# Mutating a minibinder against DNA-binding protein HU

The target is DNA-binding protein HU: MANKAQLVNDVASATGLTKKDATAAVDAVFSSVQSTLAKGEKVQLIGFGNFVVRERAARKGRNPQTGQEIQIPSSKVPAFKPGKALKDAVK

The starting minibinder: SAKKAIKAAEHALKKAEKLAKRLKSKEVKKLLEEPISDLEKNVKELKKSEGSDKKKAIKAVLFAIVLLVIMMMIARKQIAKEEAEEEKKKHH

Every structure and every effect on binding described here is predicted by computation, not measured.

## 1. E27R and M73R

With E27R and M73R, the binder is predicted to bind better, and this variant becomes the working design. On helix 2, Arg27 replaces a glutamate that sits near the like-charged target Asp88. On helix 3, Arg73 turns a simple contact with target Asp10 into a salt bridge and also reaches target Gln6. Both mutations improve charge matching, so either could be responsible.

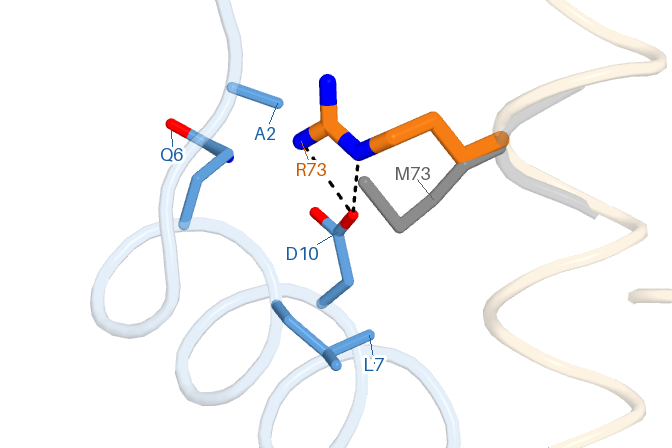
M73R, with the old side chain gray, the new one orange, and target Ala2, Gln6, Leu7 and Asp10 blue. In every panel, a dashed line is a polar contact in that particular model; the text counts only contacts that most of the models share.

## 2. R27L and I70M

R27L with I70M gives a predicted loss. Leu27 adds a contact with target Ala85, but on helix 3, Met70 keeps target Phe48 and loses Leu7. Binder Leu67 also parts from target Ile46. Replacing branched isoleucine with flexible methionine may loosen this hydrophobic cluster.

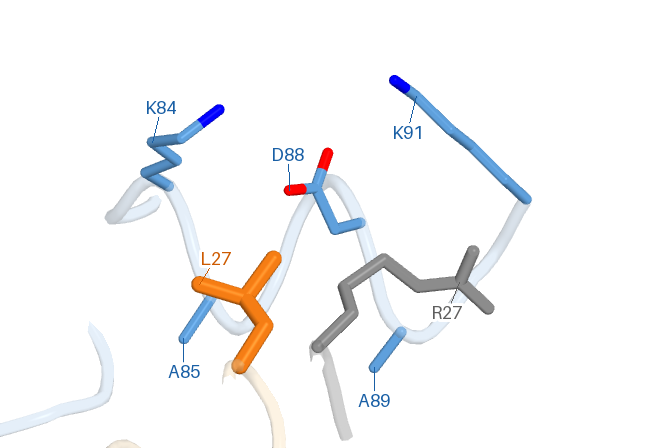
R27L beside target Lys84, Ala85 and Asp88.

## 3. A8T, K30Y, L67V and R73T

The variant carrying A8T, K30Y, L67V and R73T is inferior by the score. The shorter Val67 no longer reaches target Ile46, and Thr73 offers target Asp10 a hydrogen bond in place of a salt bridge. These changes may outweigh new contacts with target Gly47 and Lys91. Binder Thr8 keeps alanine's partners, while Tyr30 only grazes the target.

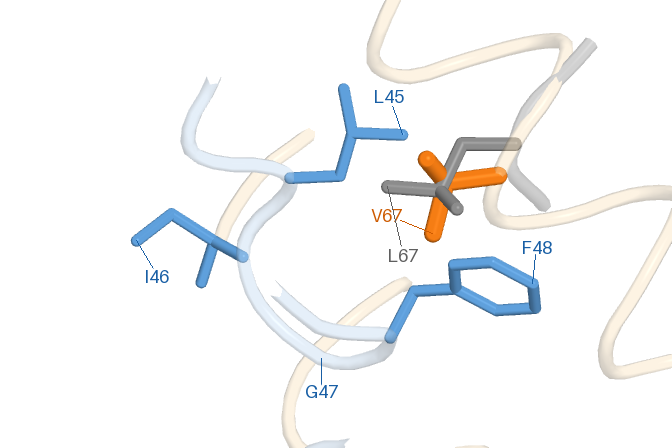
L67V beside target Leu45, Ile46 and Phe48.

## 4. A8P and V66M

A8P and V66M bring a large predicted loss. The binder cannot be placed reliably, so only the old contacts offer clues. Ala8, on helix 1, rests against target Thr15 and Leu17, while binder Val66 fits against target Ala25, Val26 and Val29. Proline could distort the helix, and methionine could crowd the valine's site.

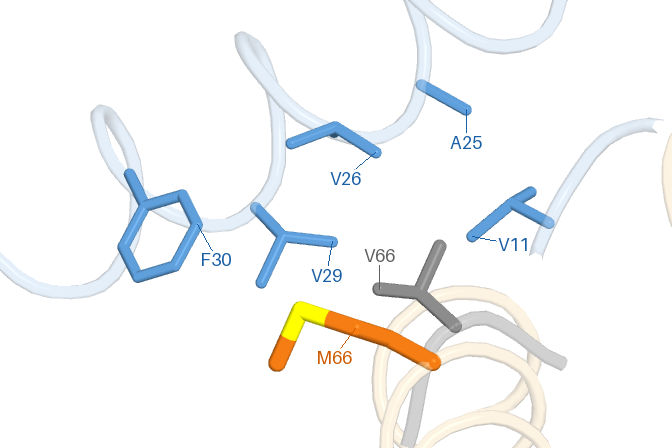
V66M among target Ala25, Val26 and Val29.

## 5. I74V

I74V leaves predicted binding about unchanged, and the working design keeps isoleucine. On helix 3, Ile74 only brushes target Phe48, Leu86 and Ala89, whereas valine settles against Leu86. In so loose a fit, one carbon fewer seems to matter little.

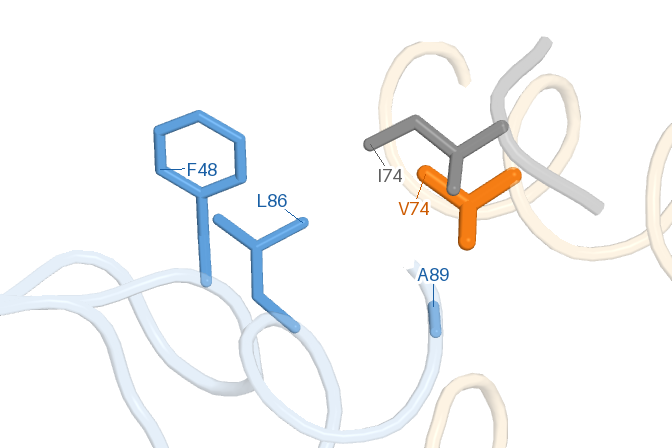
I74V near target Phe48, Leu86 and Ala89.

## 6. L31E and L67E

L31E and L67E yield a variant predicted to bind worse. Both glutamates gain hydrogen bonds to the target backbone, Glu31 at Ala85 and Glu67 at Ile46. However, binder positions 66, 67 and 70 lose target Val26, Phe48 and Leu7, respectively, and binder Glu34 loses its hydrogen bond to target Gly47. The new bonds may not repay these losses and the cost of drawing charges out of water.

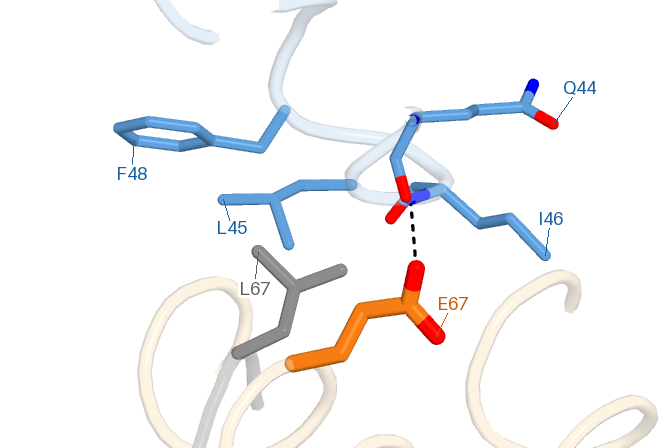
L67E beside target Gln44, Leu45, Ile46 and Phe48.

## 7. H11N, R27L, L31E and L67E

Together, H11N, R27L, L31E and L67E produce a predicted gain, and all four enter the working design. Asn11 preserves histidine's hydrogen bond to the backbone of target Thr15. Leu27 trades target Asp88 for Lys84 and Ala85. Binder Glu31 lies against target Gly47 and Ala85, and Glu67 again bonds to target Ile46.

The same glutamates lose in variant 6, so H11N, R27L or both reverse the outcome. R27L itself belongs to a losing pair in variant 2: a rejected combination can contain mutations worth revisiting.

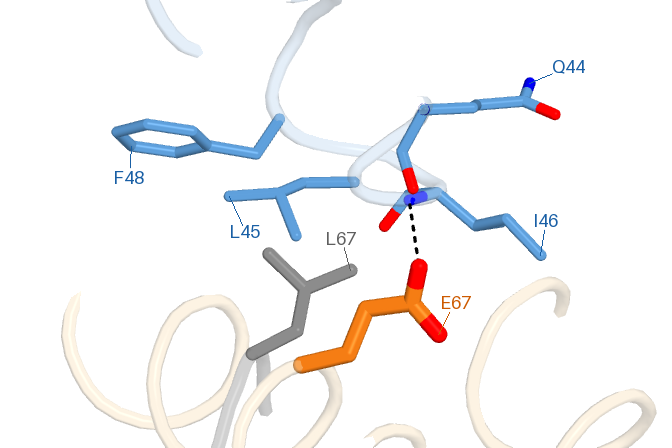
L67E with target Leu45, Ile46 and Phe48.

## 8. A8Q and R73L

A8Q plus R73L is far inferior by the score, and no dependable complex emerges. Leucine cannot reproduce Arg73's salt bridge with target Asp10, and glutamine may be too large for alanine's place beside target Thr15 and Leu17.

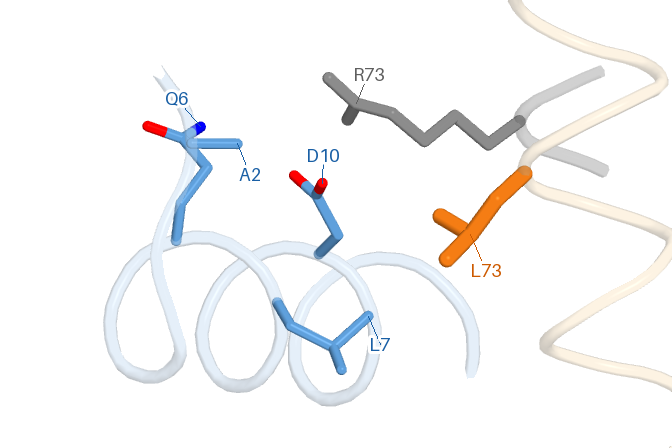
R73L near target Gln6, Leu7 and Asp10.

## 9. A8L, K15L, E67F and R76G

With A8L, K15L, E67F and R76G, the binder is predicted to bind far worse. Its placement is uncertain. In the working design, Lys15 and Glu67 hydrogen-bond to the target backbone at Ser13 and Ile46, which nonpolar side chains cannot do. Binder position 8 again gains bulk, and although Arg76 has no stable target partner, glycine there could weaken helix 3.

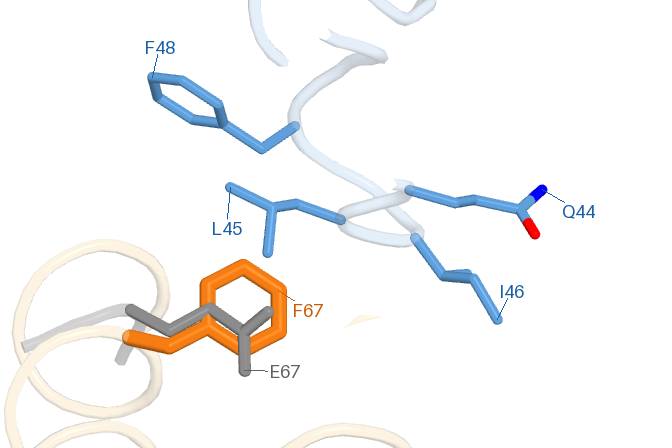
E67F beside target Leu45, Ile46 and Phe48.

## 10. L27N, E31K, V66A and R76K

A large predicted loss follows L27N, E31K, V66A and R76K. Without a trustworthy complex, explanations are tentative. Alanine probably underfills the space against target Ala25, Val26 and Val29. Near target Ala85, the binder also gives up a leucine and reverses a charge. R76K, a conservative swap with no lasting contact to lose, is the least likely cause.

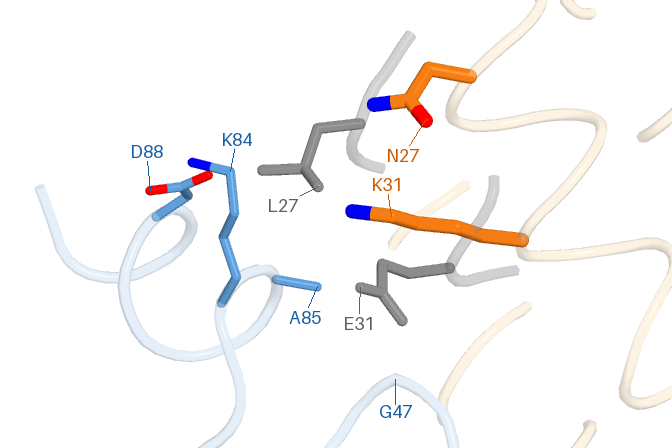
E31K and L27N near target Gly47, Lys84, Ala85 and Asp88.

## 11. I74V

I74V is predicted to bind worse than the current working design. Ile74 now sits against both target Phe48 and Leu86, and valine retains only Phe48. The mutation is neutral in variant 5, which suggests that the extra carbon matters once this side chain is more closely engaged.

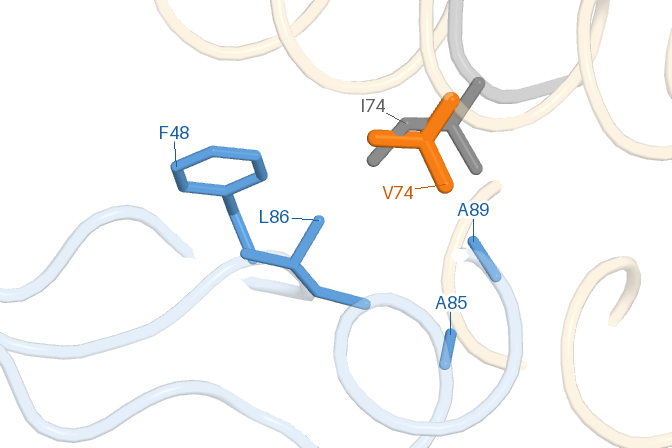
I74V among target Phe48, Ala85, Leu86 and Ala89.

## 12. K54R, E67L, I70M and R73M

Combining K54R, E67L, I70M and R73M gives a predicted loss. Leu67 and Met73 stay in touch with the target but forfeit the hydrogen bond to its Ile46 and the salt bridge to its Asp10. Met70 gains target Leu7 here, and binder position 54 remains off the interface. The missing polar interactions are a plausible cause.

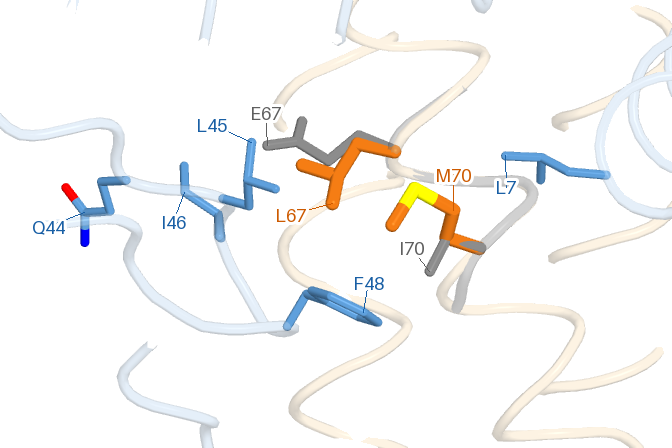
E67L and I70M with target Leu7, Leu45, Ile46 and Phe48.

## 13. A64V

A64V is inferior by the score. Neither residue at this helix 3 position contacts the target consistently, and binder Glu34 even gains a contact with target Ile46, so the interface does not explain the result. Valine's weaker preference for helices might contribute.

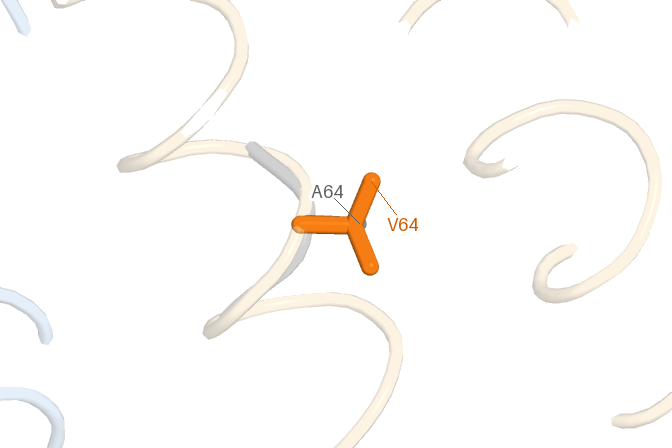
A64V, with no target residue close enough to draw.

## 14. M72I

M72I results in a predicted loss. On helix 3, Met72 just skims target Ala14, and isoleucine makes no persistent contact. So faint an interaction explains little; the branched side chain may instead suit the binder's own fold less well.

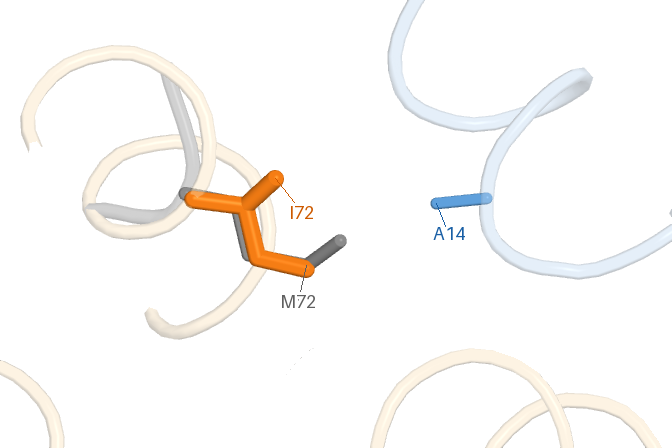
M72I near target Ala14.

## 15. P35N

The P35N variant is predicted to bind better and becomes the working design. On helix 2, Asn35 keeps proline's contact with target Ile46 and adds a hydrogen bond to its backbone. Binder Phe63 gains target Ser32, although some contacts elsewhere lapse. The gain belongs to this one mutation, and may reflect the new bond, the removal of proline from a helix, or both.

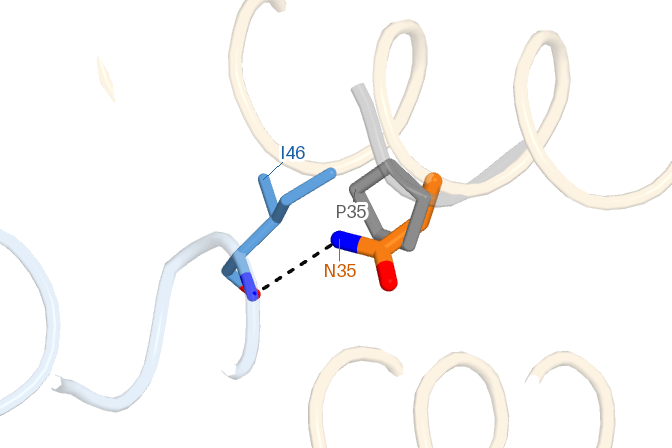
P35N beside target Ile46.

## 16. I70M and I74V

Pairing I70M with I74V causes a large predicted loss. Met70 exchanges target Leu7 for Leu45, while both mutated residues still touch target Phe48. These modest shifts do not account for the size of the loss, though earlier variants also point toward keeping the isoleucines.

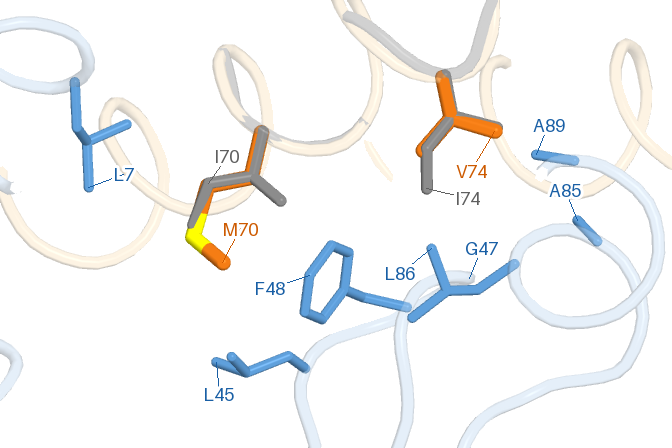
I74V and I70M with target Leu7, Leu45, Phe48 and Leu86.

## 17. K7T, A8L, F63A and E67D

The K7T, A8L, F63A and E67D variant is predicted to bind far worse, with no reliable bound arrangement. Binder Lys7 has only a glancing contact to lose, but F63A removes a ring that spans target Val29, Ser32 and Leu45. The shorter Asp67 may miss the backbone of target Ile46, and Leu8 may crowd target Thr15 and Leu17.

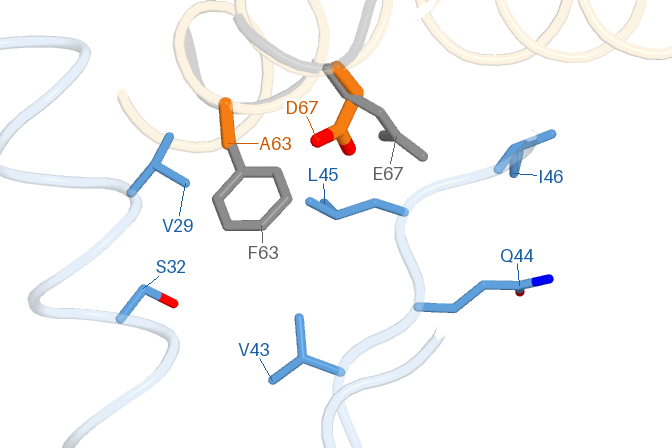
E67D and F63A, laid onto the earlier design's pose, with target Val29, Ser32, Leu45 and Ile46.

## 18. A5V and D38K

A5V with D38K is superior by the score, and both are kept. Val5, on helix 1, has no regular target partner. On helix 2, Lys38 grazes target Ile46, as aspartate does, and also Gln44. The firmer additions lie elsewhere: binder Lys4 meets target Leu17, binder Leu62 meets target Ala25, and binder Lys81 hydrogen-bonds to the backbone of target Asp88. The benefit may be indirect, and neither mutation can be credited alone.

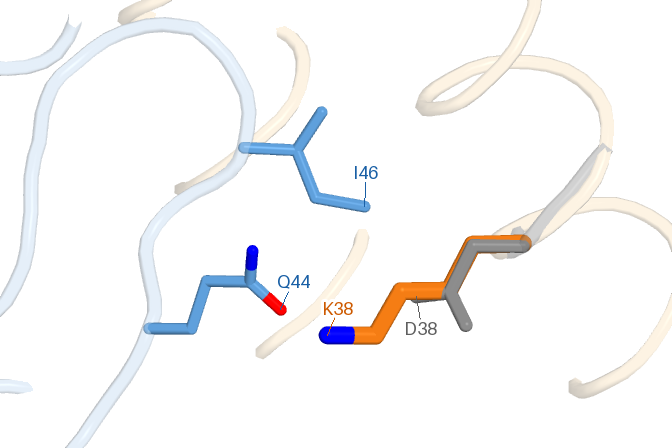
D38K near target Gln44 and Ile46.

## What the predictions favor

Variant 18 is the best overall and is predicted to bind far better than the start. It carries A5V, H11N, E27L, L31E, P35N, D38K, L67E and M73R.

Its sequence: SAKKVIKAAENALKKAEKLAKRLKSKLVKKELEENISKLEKNVKELKKSEGSDKKKAIKAVLFAIVELVIMMRIARKQIAKEEAEEEKKKHH

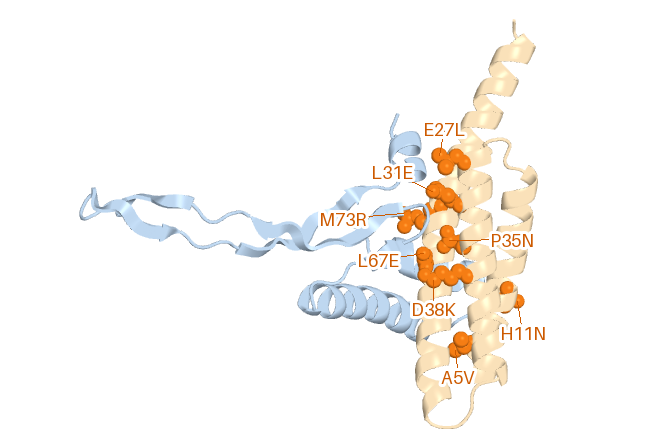
The final complex, with the target pale blue, the binder pale orange and side chains that differ from the start as orange spheres.

Against HU, the predictions favor a closely fitted hydrophobic face on binder helix 3. Phe63 and Val66 cover the surface around target Val29, while binder Ile70 and Ile74 meet target Phe48. Polar partners accompany this face: Arg73 for target Asp10, and Asn35 and Glu67 for the exposed loop backbone at target Ile46. Glu67 and Glu31 are favored only in combination, here alongside Asn11 and Leu27.

On binder helix 1, the favored pattern is a small Ala8 against target Thr15 and Leu17, a positive Lys4 opposite target Asp21, and hydrogen-bonding side chains at positions 11 and 15.

The predictions argue against shortening binder Ile74 once it is engaged, and against Val64, Ile72 or Pro35 in the binder, each tested singly. With less certainty, because the mutations come in groups, they also disfavor replacing Ala8 or Arg73, shrinking Phe63, resizing Val66 and putting methionine at position 70.